The target was a DUF2240 family protein from Archaea.

Target sequence: MSDLIYSVSVPFKRKGKEVLKESEFILVLAIDLNWFNPEEAKNILNHAQRAGLVKRDGEIVTPAFDISSVEIPPGFRPGSDILLKNLEKKTLFDRIIERIIAGTGMEKRKVISLINKKQEELSKLVEIEVSAILVALEHGVAVNDLLEEEYEALVSPR

Starting minibinder: SKKMEAMRKFRKYFKRLIELVKEGTEEAREEAIEILDEMKRIAKEAGLSDESELELYVVALTVLDLIKKKASEEALQRLRQRFELLMEAIRRD

Modelled complex:
């Protein structure tokens, strides 16, 4: 329970808002903090609503408790038991980002910004993973093995 | 001329891939995989550039994603646009 309260609090505290879009909530947990993949972050949001910690109205998420009263411990990271469903492996998107960080030394936020800019340049005609791949290639970061691995995973019967 | 033959085959295969995405069955998925694997072999035999092979992977991943869904006309239009980028990349080779 306390891990869930901390995990729900962080998106609102980081954005300095009392109200977030679902996309903003998910982005903080999955991209800014890399605590969860996007699907796990959606599951956290669903769990939080079911537990009465947030209210959802369309795309709008509001906390059902006083965010300012929560003191998040330094170095807090949620335990794996916070998810009641199967744990998700790192997504292809996450692995591409890690590869870019390792190859360039850029901060994660900068990498995500470049990927979003690339996707906007392409008029959002491609999946975000494709934009990430293009950013990697522009910076001399090798990613062909990740593409081959993803293709093989997708063509597999299961 | 291996490049020109590859381009002709890719256009023919892409027409079939669009039909398979619209069908969305497991049988359609299996046929799409066979086609995509053949396109990868053709790209290697034709000596296409790394850029062209990357664009082919983008098309392949998009096809496999859309087969799993009931693809909208907007998604199909995006797939067509990605394919034309692949063809442009091949022409520059």
């Amino acid at each position: 329970m306390s891990d869930l309260i901390y995990s729900v609090s962080v998106p609102f505290k980081r954005k300095g808002k009392e109200v977030l879009k679902e996309s903003e909530f998910i982005l903080v947990l999955a991209i800014d903090l890399n605590w969860f993949n996007p699907e796990e972050a959606k599951n956290i949001l669903n769990h939080a609503q079911r537990a009465g910690l947030v209210k959802r109205d369309g795309e709008i998420v509001t906390p059902a408790f006083d965010i300012s009263s929560v003191e998040i411990p330094p170095g807090f990271r949620p335990g794996s038991d916070i998810l009641l469903k199967n744990l998700e492996k790192k997504t292809l998107f996450d692995r591409i980002i890690e590869r870019i960080i390792a190859g360039t030394g850029m901060e994660k936020r900068k990498v995500i910004s470049l990927i979003n800019k690339k996707q906007e340049e392409l008029s959002k005609l491609v999946e975000i993973e494709v934009s990430a791949i293009l950013v990697a290639l522009e910076h001399g970061v090798a990613v062909n093995d990740l593409l081959e691995e993803e293709y093989e995973a997708l063509v597999s019967p299961r | 001329s291996k490049k020109m033959e590859a381009m002709r085959k890719f256009r023919k295969y892409f027409k079939r891939l669009i039909e398979l995405v619209k069908e969305g069955t497991e049988e359609a998925r299996e046929e799409a995989i066979e086609i995509l694997d053949e396109m990868k072999r053709i790209a290697k035999e034709a000596g296409l550039s790394d850029e062209s092979e990357l664009e082919l992977y983008v098309v392949a991943l998009t096809v496999l994603d859309l087969i799993k869904k009931k693809a909208s006309e907007e998604a199909l239009q995006r797939l067509r646009q990605r394919f034309e980028l692949l063809m442009e990349a091949i022409r520059r080779d």

Every structure and binding effect here was predicted by a model, and none was measured experimentally.

## Mutant 1

When the binder substitutions K40->R in helix 2 and R82->V in helix 4 were modeled, the complex was essentially unaffected. Neither design could be placed reliably on the target, leaving no contacts to compare. The starting design remained our incumbent, the best so far.

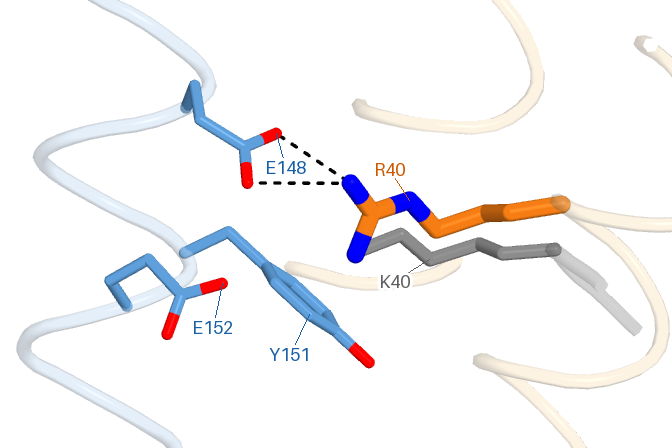
Binder substitution K40->R, with the old side chain gray, the new one orange, and target E148, Y151 and E152 blue. Here and below, any dashes link polar atoms that lie close in one sampled model; a bond that most other predictions lack is treated as absent in the text.

## Mutant 2

The L54->K form, with a new charge in helix 3, was predicted to grip about as tightly as the incumbent. Its placement stayed uncertain, and leucine was retained.

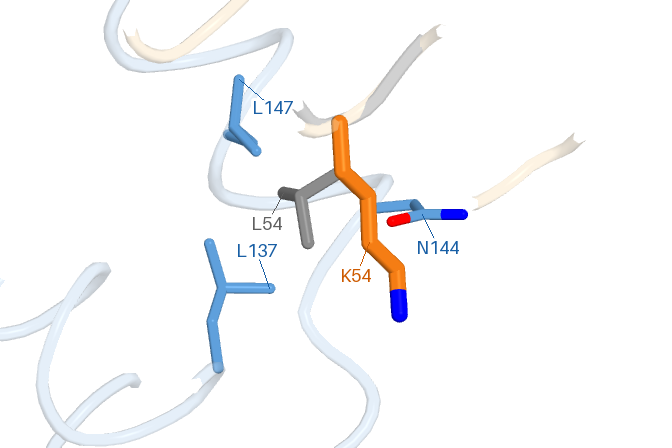
L54->K, superimposed, with target L137, N144 and L147.

## Mutant 3

With Y57->F and A60->L in helix 3, predicted binding appeared unaffected. This mutant did settle into place, with F57 against target L147 and E148, and L60 against target Y151. Those contacts brought no clear advantage, so neither substitution was kept.

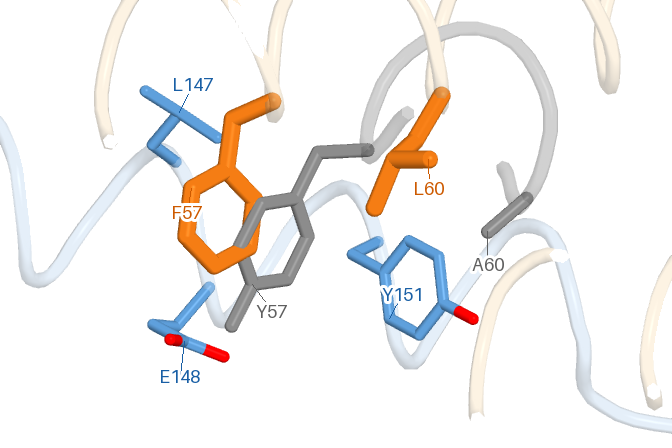
Y57->F and A60->L with target L147, E148 and Y151.

## Mutant 4

When K40->L and L54->F were modeled, the complex was about as stable as before. The extra hydrophobic surface produced no dependable binding position, and the incumbent stood.

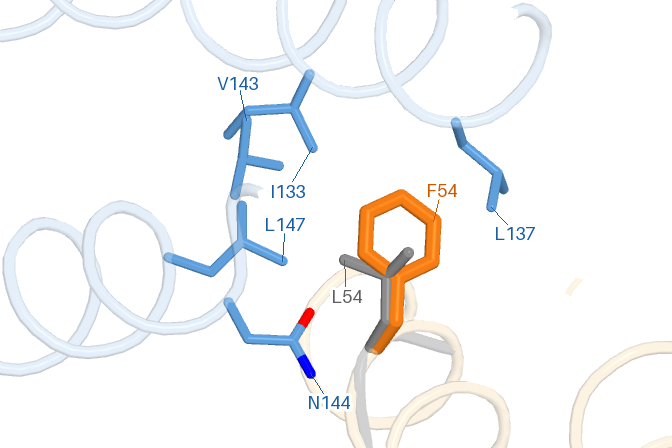
L54->F, superimposed, with target L137, V143 and L147.

## Mutant 5

The form carrying R29->L and D37->M in helix 2, plus L61->W in helix 3, was predicted to grip less tightly and was dropped. Without a trustworthy placement for either design, contacts could not explain why.

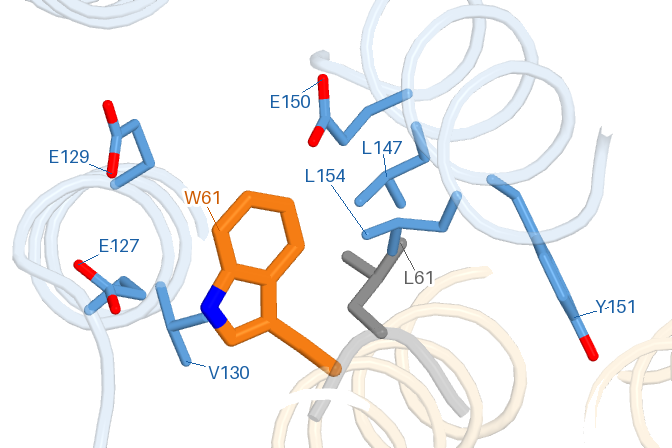
L61->W with target V130, L147, Y151 and L154.

## Mutant 6

In the presence of R29->W, computed binding appeared unchanged. A large aromatic on helix 2 left the binder's position unresolved, so arginine stayed.

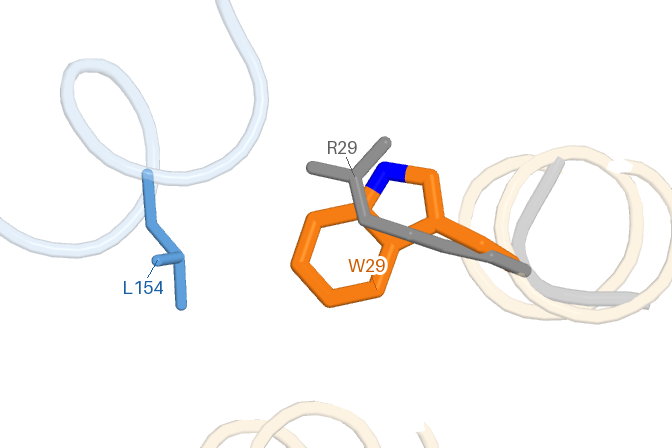
R29->W, superimposed, with target L154.

## Mutant 7

When L61->F was modeled, the complex was stabilized. The previously unsettled binder now sat with F61 against L147, E150, Y151 and L154, along one face of a target helix. A flat, nonpolar ring plausibly covered those leucines and the tyrosine better than leucine could. This became the incumbent.

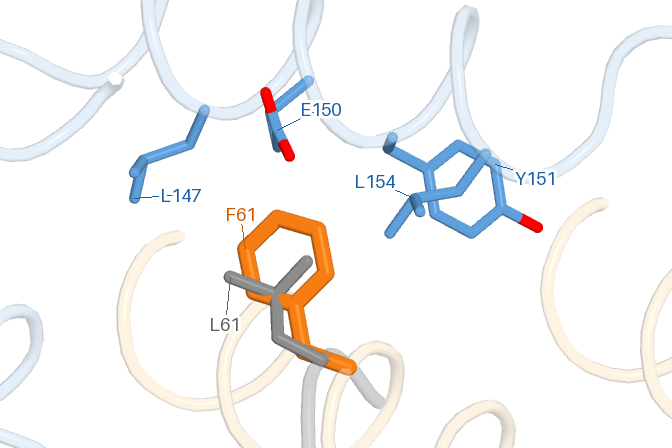
L61->F with target L147, E150, Y151 and L154.

## Mutant 8

The F61->I form was predicted to hold the target less tightly. The well-defined placement disappeared with the ring, so F61 stayed. Isoleucine, like the original leucine, was hydrophobic, which suggested that this patch also called for size or aromatic shape.

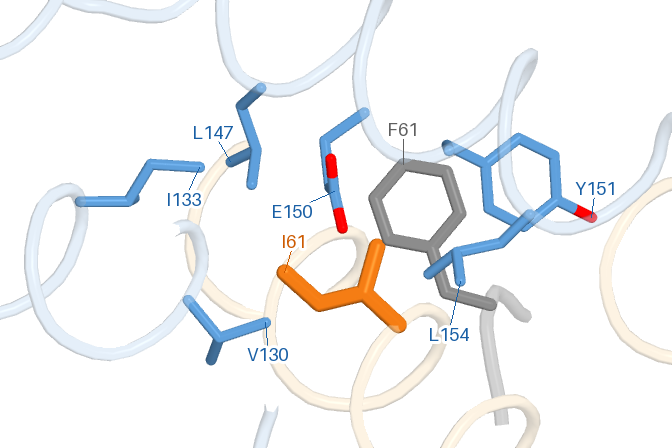
F61->I with target I133, L147, Y151 and L154.

## Mutant 9

With F61->D, modeled binding appeared diminished, and the placement again became uncertain. Aspartate would have put a short, negative side chain among the target's leucines and near its E150, probably a poor match for both. The incumbent kept F61.

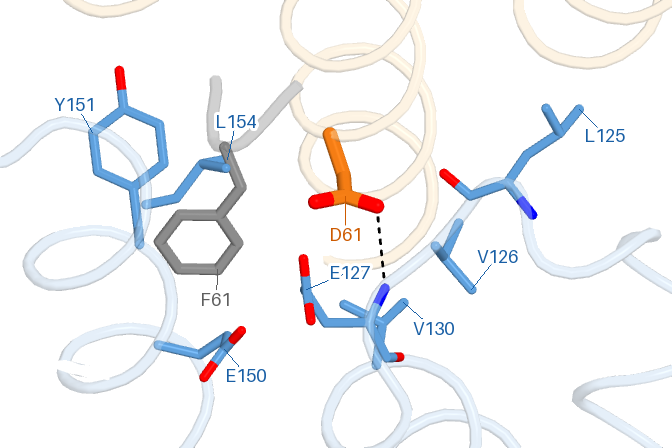
F61->D with target E127, E150, Y151 and L154.

## Mutant 10

When K40->S was modeled, the complex was destabilized. Lysine had lain against target Y151 and formed a salt bridge with target E152, whereas serine made no lasting contact. Binder L36 also lost target Y151, and new contacts from binder R78 and R82 to target L125 and L134 did not compensate. Lysine's reach and charge seemed useful, and it stayed.

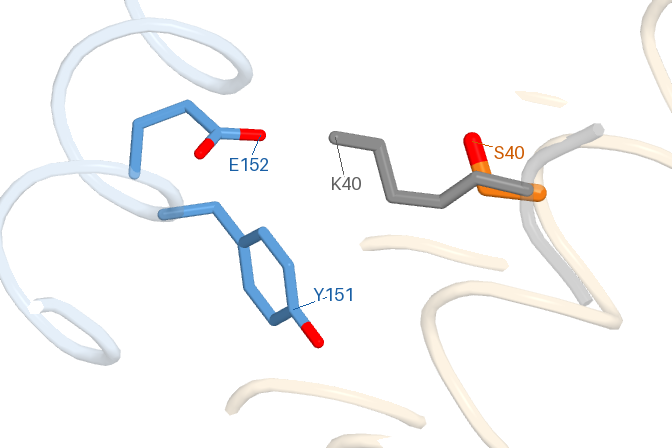
K40->S with target Y151 and E152.

## Mutant 11

The form with L36->V, V58->L and R78->K, in helices 2, 3 and 4, was predicted to grip about as tightly. Binder position 36 still met target Y151, and position 58 still met target V130. K78 rested on target L125, which arginine had only grazed. These conservative swaps largely preserved the chemistry, and none was adopted.

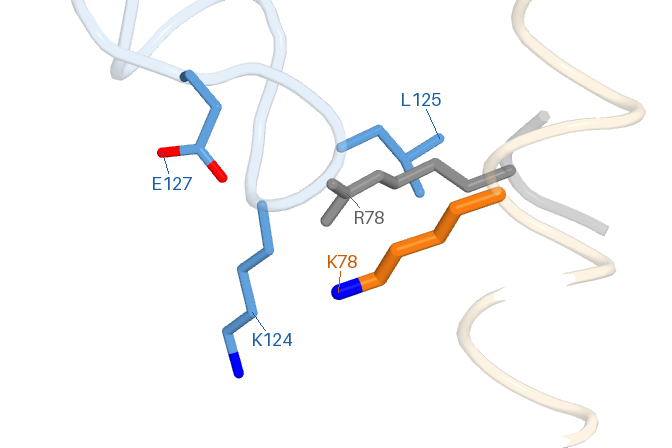
R78->K with target K124, L125 and E127.

## Mutant 12

In the presence of Y57->V, L64->F and K68->Q, all in helix 3, predicted binding appeared greatly diminished. Binder Y57 had covered target L147, E148 and Y151, binder L64 had met that same tyrosine, and K68 had lacked a steady partner. The mutant had no reliable placement and was discarded. Losing the ring at 57 or crowding position 64 might have been responsible, but neither was tested alone.

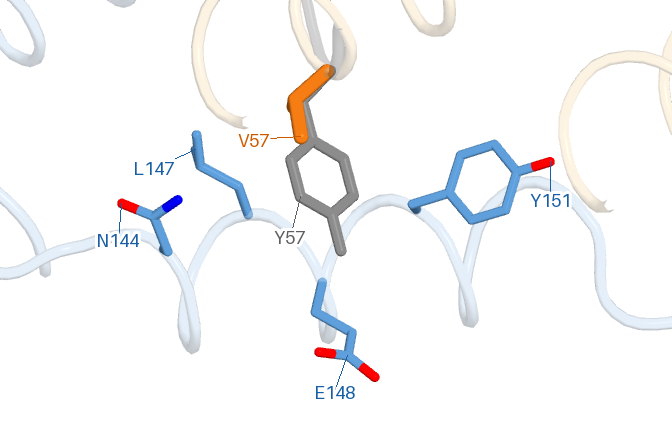
Y57->V, superimposed, with target L147, E148 and Y151.

## Mutant 13

When R78->I was modeled, the complex became more stable. Arginine had only brushed target L125 and E127, while isoleucine nestled against target L122 and L125. That leucine pair apparently preferred a nonpolar partner to a charged one. I78 joined F61 in the incumbent.

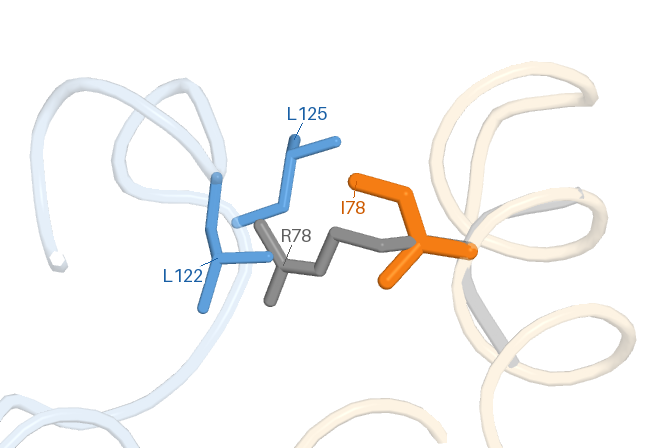
R78->I, superimposed, with target L122 and L125.

## Mutant 14

The form with E55->Y in helix 3 and R82->L in helix 4 was predicted to grip far more tightly. E55 had scarcely reached target L137, but Y55 lay across target L134 and L137. R82 had rested on target L134, whereas L82 only skimmed it and target V126.

Elsewhere, binder E51 gained target L137, binder L54 gained target V143, and binder E53 hydrogen-bonded to target N144, while binder A75 loosened from target L125. Covering leucines with an aromatic ring offered a plausible explanation, although the two substitutions were never separated. Both were carried forward.

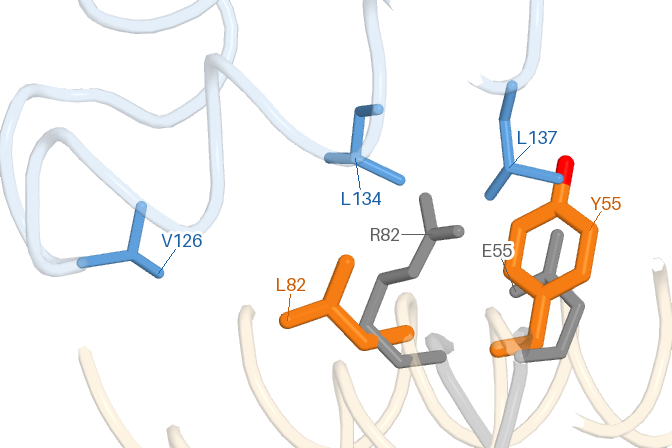
E55->Y and R82->L with target V126, L134 and L137.

## Mutant 15

With E53->R and L54->M in helix 3, plus I78->L, computed binding appeared enhanced. R53 gave up the hydrogen bond to target N144. M54 kept leucine's contacts with target L137, V143, N144 and L147 and added A142, while L78 extended from target L122 and L125 to V126. Flexible methionine and a differently branched leucine may have fitted these nonpolar surfaces more closely, but the credit belonged to the trio. All three entered the incumbent.

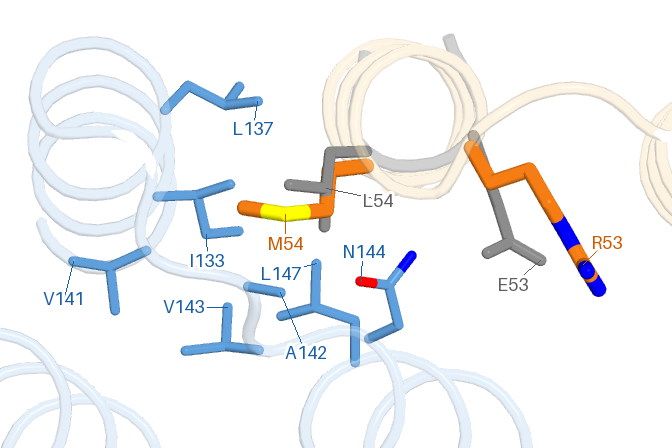
L54->M and E53->R with target L137, A142, V143, N144 and L147.

## Mutant 16

When A75->E in helix 4 was modeled, stability was about unchanged. Glutamate leaned on target L125, which alanine had hardly reached, but binder D65 lost its contact with target E127, and binder K69 lost its salt bridge to that residue. Gain and loss may have canceled, and alanine stayed.

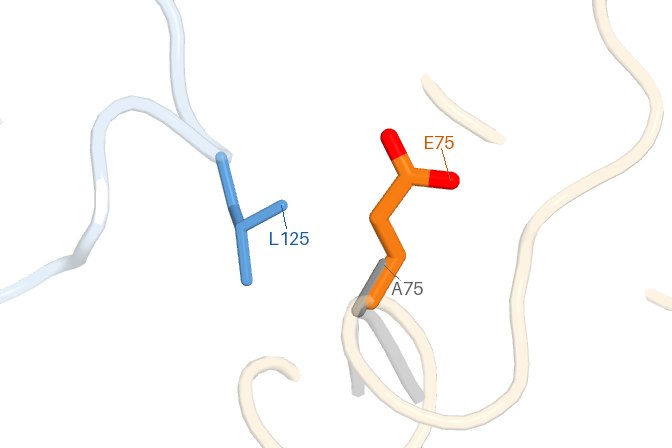
A75->E with target L125.

## Mutant 17

The form with L36->A and R53->E was predicted to hold on about as tightly. A36 still touched target Y151, and E53 restored the hydrogen bond to target N144. Binder A60 and L64 left target Y151, the latter shifting to target L154, and binder D65 left target E127. The tie suggested some tolerance at positions 36 and 53, and the incumbent stood.

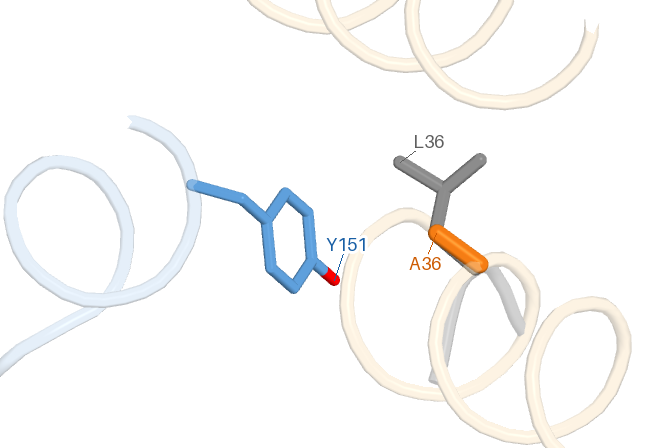
L36->A with target Y151.

## Mutant 18

In the presence of L36->R, R53->V and F61->Y, predicted binding appeared sharply diminished. Positions 36 and 53 kept their partners, but the ring at 61 abandoned target I133, L147, E150, Y151 and L154 for target L92, E129 and V130. Binder K40 lost target Y151 and E152, and binder Y57 replaced D50 against target N144.

Burying tyrosine's hydroxyl may have been costly, or R36 may have repelled nearby binder K40. The combined change could not distinguish these possibilities, and it was rejected.

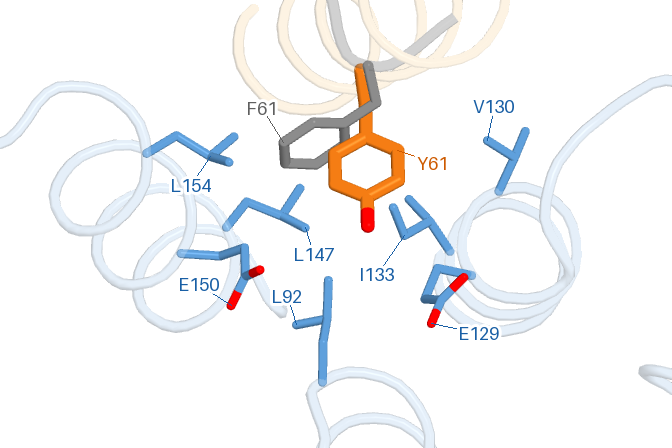
F61->Y with target L92, E129, V130, I133, L147 and L154.

## What the predictions favored

The best design overall was mutant 15, predicted to bind far better than the start. It carried E53->R, L54->M, E55->Y, L61->F, R78->L and R82->L.

Final sequence: SKKMEAMRKFRKYFKRLIELVKEGTEEAREEAIEILDEMKRIAKEAGLSDESRMYLYVVAFTVLDLIKKKASEEALQLLRQLFELLMEAIRRD

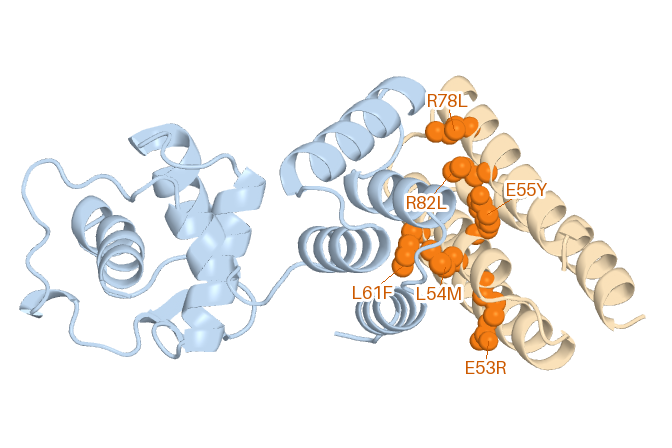
The whole final complex, with the target pale blue, the binder pale orange, and side chains that differ from the start as orange spheres.

The predictions favored a largely hydrophobic, aromatic face on binder helix 3. The clearest preference was phenylalanine at 61, against target I133, L147, Y151 and L154. Alongside it, binder M54 and Y55 covered the surface around target L137, binder V58 met target I133 and L134, and binder Y57 lay on target L147 and Y151 while hydrogen-bonding to E148. On helix 4, position 78 favored isoleucine or leucine opposite target L122 and L125.

Polar contacts bordered this face. Binder K40 formed salt bridges with target E148 and E152, binder K69 paired with target E127, and binder R29, D37 and D50 hydrogen-bonded to target L154, Y151 and N144, respectively. Of these, only the long, positive side chain at 40 was supported by a single substitution.

The predictions argued against leucine, isoleucine or aspartate at binder position 61, and against serine at 40. Tyrosine or tryptophan at 61 and valine at 57 also warranted caution, although each was tested only alongside other substitutions.